Client: My target is ribosomal-protein-alanine N-acetyltransferase from Cohaesibacter: MIFPHKTTSLVTNATFEDISVLTAIHRRSFERGWSASEFQSLLGDKLVNCLVLRRSGFRIKDQIIGFVLTRSVLDESEVLTIAMDPDFRKTGGGRHLMTDLMRKLYGDRVAKLFLEVDVSNKPALSLYQNLGFEKVGERKGYYHSDTGNPSLALIMQVELTATPRQHGNQAGGKEA

The starting binder is a nanobody, numbered sequentially rather than by an antibody scheme: EVQLVESGGGLVQAGGSLRLSCVASGIDISDDILAWYRQPPGNERDWVATIFFERTGYADSVKGRFTVSRDNAKNTLYLQMNSLEPEDTATYYCWDITNDIWGQGTLVTVSS

How does it sit?

Consultant: All structures and outcomes here are computed, not measured. In CDR1, I33 rests on target T99, M102 and L131. In CDR2, F52 and F53 lie around target Y106, E54 hydrogen-bonds to it, and R55 forms a salt bridge with target E159. Binder Y37, T50, W95 and I97 gather around target N130, while CDR3's I97, T98 and D100 engage target R95.

Client: What about I97Y? This isoleucine touches target R95, N130 and L131, and its backbone hydrogen-bonds to that arginine.

Consultant: Predicted affinity falls. No reliable pose emerges, so it is only a guess that tyrosine is too bulky here.

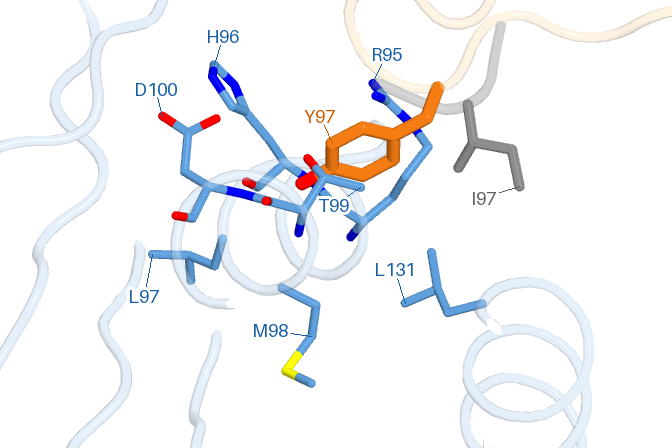
I97Y overlaid on the earlier pose near target R95, T99 and L131, with the old side chain gray, the new orange and the target blue. Throughout, dashed lines are the polar contacts of just the one model drawn; the text follows the consensus of the predictions, so the two can differ.

Client: And F53Y, where the CDR2 phenylalanine leans on target Y106?

Consultant: The modelled interaction gets stronger, and this candidate becomes the working design. Tyrosine keeps the ring contact with target Y106. Its hydroxyl may suit a partly exposed position, but no new bond explains the gain.

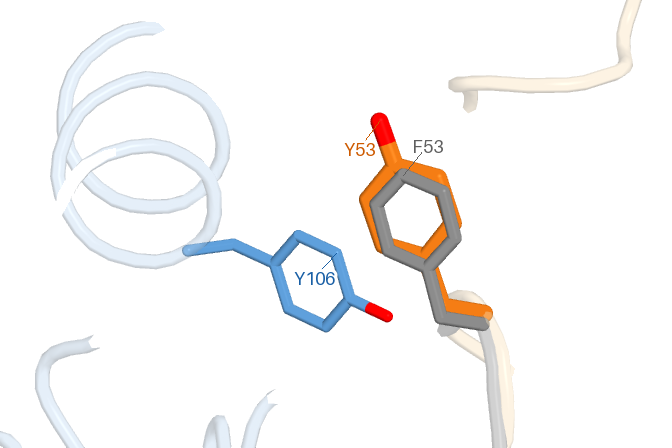
F53Y beside target Y106.

Client: Suppose D31G comes with Y53R. D31, in CDR1, lies against target R103, and Y53 against target Y106.

Consultant: That candidate is far inferior by the score and cannot be placed with confidence. It removes an acid and adds a positive charge near target R103, and also gives up an aromatic ring. Either substitution could be responsible.

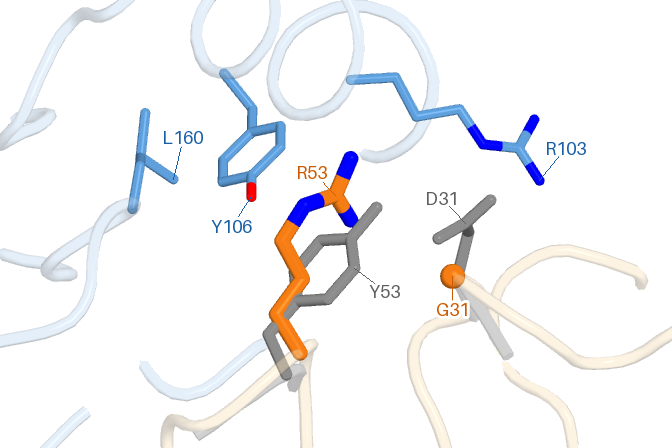
D31G and Y53R with target R103, Y106 and L160.

Client: How about F52I with Y53W? F52 nestles among target M102, R103, Y106 and L160, and Y53 shares that tyrosine.

Consultant: The modelled interaction gets weaker. I52 only grazes target M102, L131, G132 and V158, while W53 covers target M102, R103 and Y106. Binder W95 reaches target R95, but binder E54 loses its hydrogen bond to target Y106. Tryptophan seems to take over part of F52's site without making up for it, though the two effects cannot be separated.

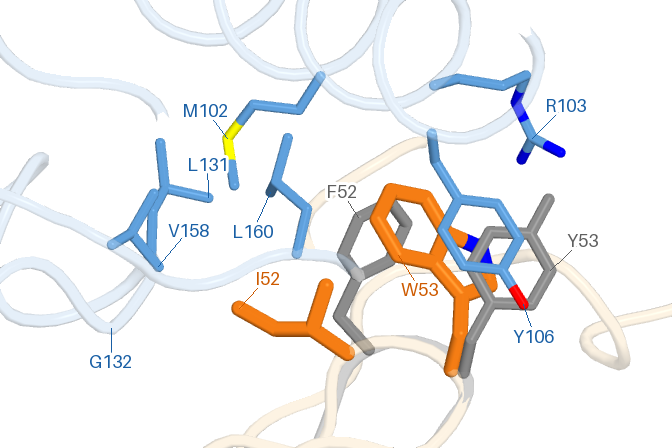
F52I and Y53W among target M102, R103, Y106 and L160.

Client: What does T98G do in CDR3? The threonine's backbone hydrogen-bonds to target R95.

Consultant: Predicted affinity is essentially unchanged, so T98 stays. Glycine merely brushes target R95, H96 and T99. Binder W95 gains contact with target R95 as binder I97 leaves target N130, so the shifts may cancel.

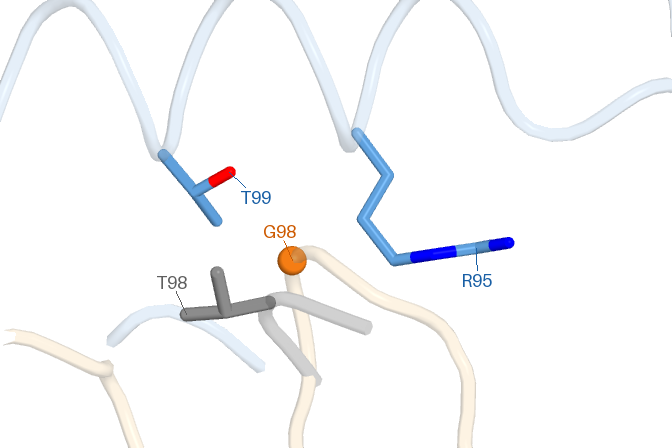
T98G near target R95 and T99.

Client: And G57K? That CDR2 glycine has no consistent contact with the target.

Consultant: Predicted affinity rises sharply, and K57 joins Y53 in the working design. The lysine forms a salt bridge with target E134, and lies on target G132 while hydrogen-bonding to its backbone. Its long, charged side chain reaches partners that glycine cannot. That apparently outweighs losing binder T50's bond to target N130 and binder I97's packing on target R95 and L131.

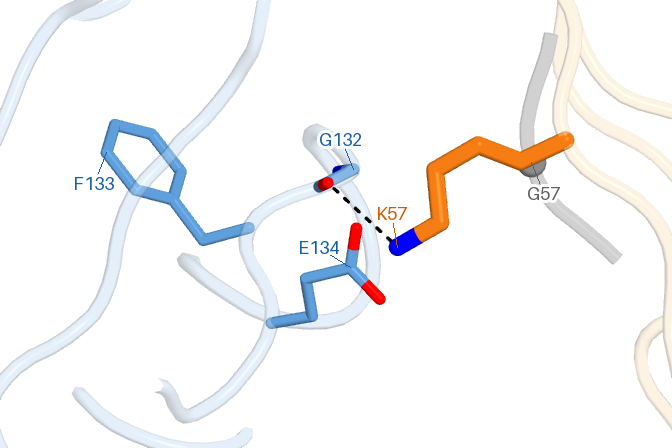
G57K beside target G132, F133 and E134.

Client: What about Y53R alone, replacing the ring that rests on target Y106?

Consultant: The modelled interaction gets much weaker, with no dependable pose. So this substitution is damaging even with binder D31 present. Arginine probably packs less well than the ring, and target R103 may repel it.

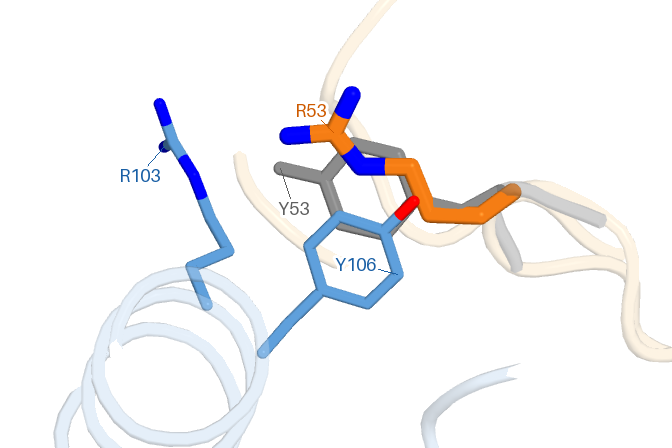
Y53R near target R103 and Y106.

Client: How does D31Y fare? The aspartate sits against target R103.

Consultant: By the score it is far inferior. Tyrosine hardly reaches that arginine, and binder K57 loses its bond to target G132, although binder T50 and I97 regain contacts with target N130 and R95, respectively. A small acid likely suits the positive neighbor better than a large ring, even without a modelled salt bridge.

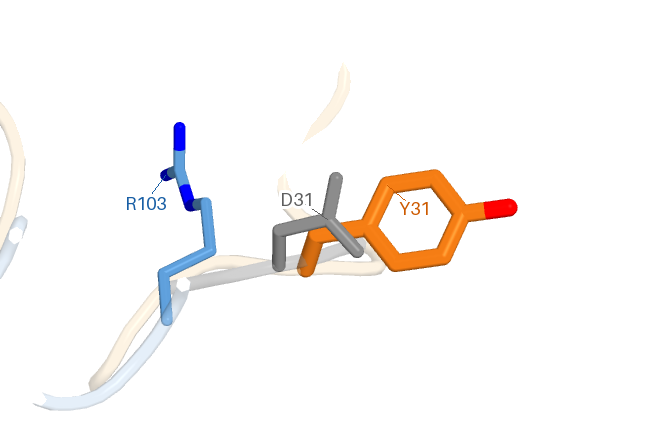
D31Y beside target R103.

Client: Consider R55H with I97W. R55 touches target E159, L160 and A162, with a salt bridge to the first and a hydrogen bond to the second's backbone. I97 touches target N130.

Consultant: Predicted affinity falls steeply. H55 hydrogen-bonds to the target backbone from E159 to T161, and W97 lies on target R95, L127 and L131. Despite these and other gains, binder F52 leaves target Y106, binder W95 leaves target N130, and binder K57 loses its bond to target G132. The pair may shift the nanobody off contacts that matter more.

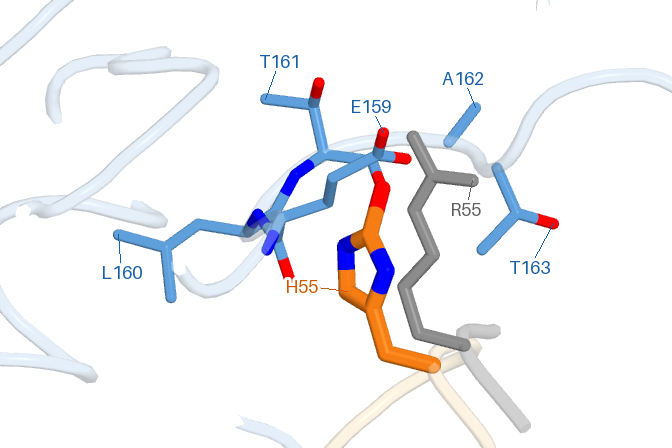
R55H along target E159 to T163.

Client: And T50N? This CDR2 threonine now only skims target N130.

Consultant: The score stays about level, and the working design keeps T50. Asparagine hydrogen-bonds to the backbone of target N130, but that may only repay the cost of stripping water from its amide.

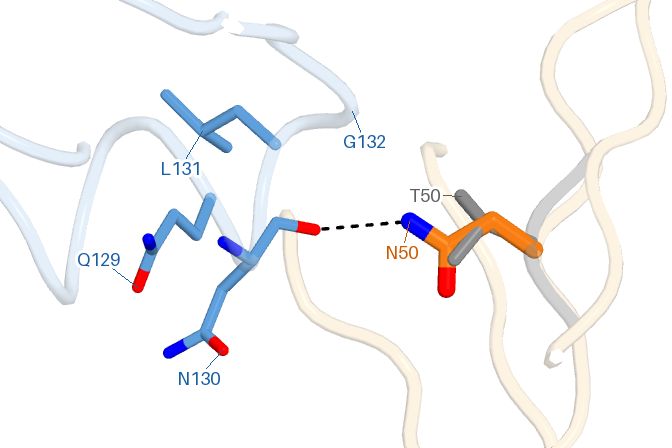
T50N near target Q129 to G132.

Client: What happens with F52P? The phenylalanine currently contacts target M102, Y106 and L160.

Consultant: The modelled interaction gets far weaker, and the pose becomes uncertain. Proline presumably cannot cover that hydrophobic patch, and its constrained backbone may distort CDR2.

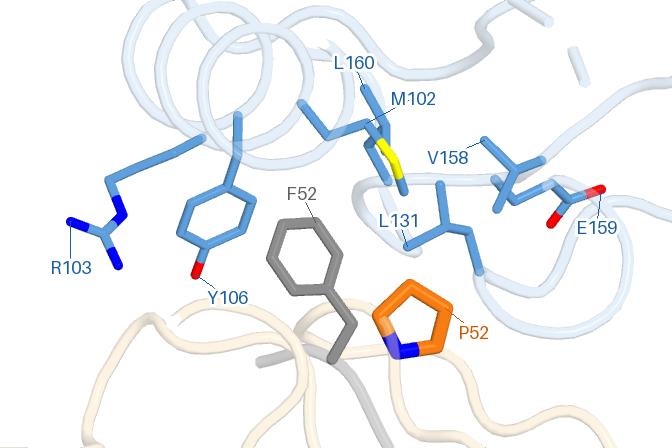
F52P with target M102, R103, Y106 and L160.

Client: How about E54D? The glutamate rests on target Y106 and A162, hydrogen-bonding to the tyrosine and to the alanine's backbone.

Consultant: This candidate is inferior by the score. Aspartate makes only glancing contact with target Y106 and L160 to A162, and binder R55 loses its bond to target L160. The charge is the same, so the shorter reach is the likely cause.

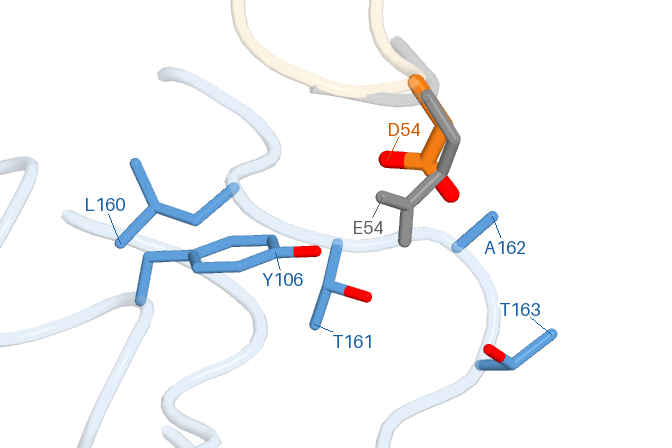
E54D near target Y106, L160 and A162.

Client: What of G26H, at a CDR1 position with no regular target partner?

Consultant: Predicted affinity holds about steady, and G26 stays. Histidine finds no lasting partner either, probably because it lies too far from the interface.

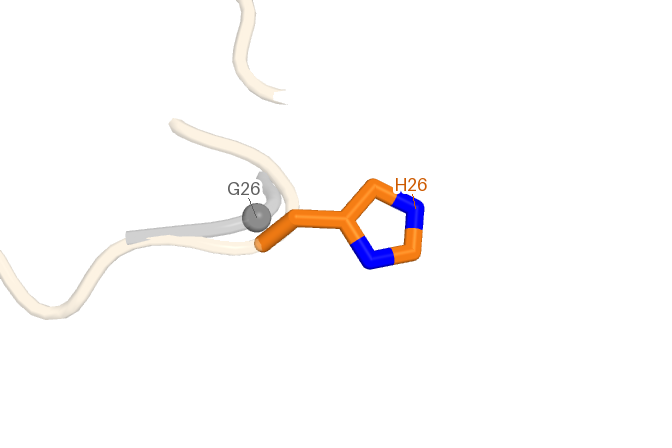
G26H, with no target residue close enough to draw.

Client: And R55S? The arginine still has its salt bridge to target E159, its bond to target L160, and packing on both and on target A162.

Consultant: The modelled interaction gets weaker. Serine offers only a hydrogen bond to the backbone of target E159. Binder Y37, W47 and T50 gain contacts around target Q129 and N130, but binder K57's bond to target G132 goes. Serine seems too small to cover this stretch.

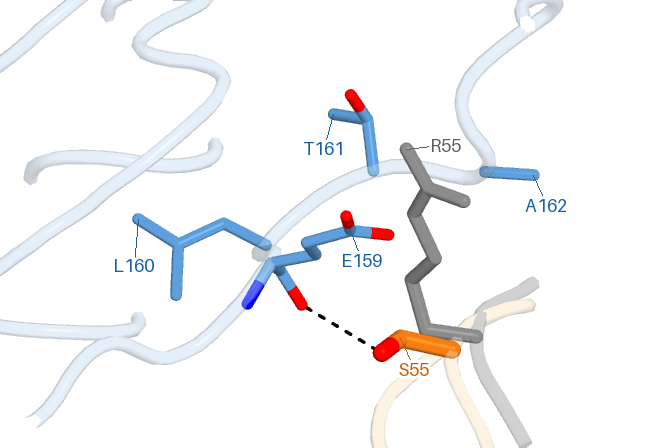
R55S along target E159 to A162.

Client: Suppose D31N is paired with Y53F. D31 meets target R103, and Y53 meets target Y106.

Consultant: Predicted affinity falls a long way. N31 scarcely meets target R103. F53 occupies target M102, R103, Y106 and L160, while binder F52 moves off its patch to target G132 and V158. Phenylalanine already trails tyrosine at 53, and losing the acid may add to that, but their shares are unresolved.

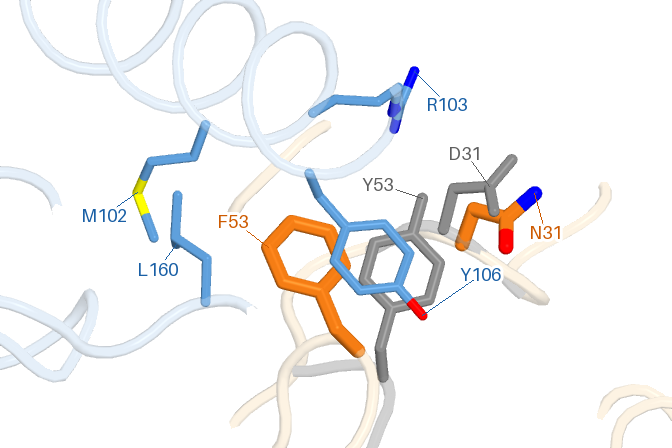
D31N and Y53F with target M102, R103, Y106 and L160.

Client: What about T50S with R55L? T50 grazes target N130, while R55 lies along target E159, L160 and A162 with its salt bridge and hydrogen bond.

Consultant: The pair is superior by the score and enters the working design. S50 has no stable target contact. L55 lies against target L160, T161 and A162 without either of arginine's polar bonds. Given serine's result at 55, nonpolar bulk may matter more there than charge, though neither substitution can be credited alone.

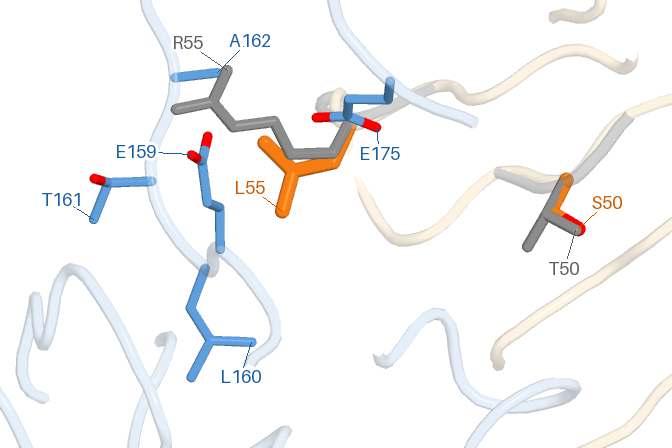
T50S and R55L near target E159 to A162 and E175, with the earlier binder overlaid on the new pose.

Client: Which design comes out best overall?

Consultant: The one carrying T50S, F53Y, R55L and G57K: EVQLVESGGGLVQAGGSLRLSCVASGIDISDDILAWYRQPPGNERDWVASIFYELTKYADSVKGRFTVSRDNAKNTLYLQMNSLEPEDTATYYCWDITNDIWGQGTLVTVSS

Its predicted affinity is far above the starting design's, and its interface is modelled with confidence.

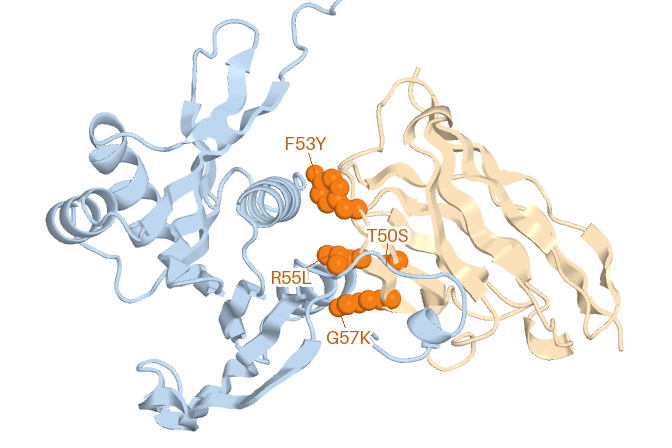
The whole final complex, target pale blue and binder pale orange, with the side chains of T50S, F53Y, R55L and G57K as orange spheres.

Client: So what does this target want from a binder?

Consultant: The predictions favor an interface centered on CDR2. They prefer phenylalanine at 52 on target M102, Y106 and L160, tyrosine at 53 against target R103 and Y106, and glutamate at 54, long enough to hydrogen-bond to target Y106. Lysine at 57, reaching target G132 and E134, gives the largest predicted gain. Position 55 appears to need a side chain that packs along target L160 to A162, as leucine does in the design with S50.

Outside CDR2, they favor aspartate at 31 beside target R103. Binder Y37, W95 and I97 hold target N130, and binder T98 and D100 hold target R95, although glycine is tolerated at 98.

They disfavor arginine at 53, proline at 52, tyrosine at 31 or 97, aspartate at 54 and serine at 55. Extra contacts elsewhere do not appear to compensate when binder F52 is drawn off its hydrophobic patch.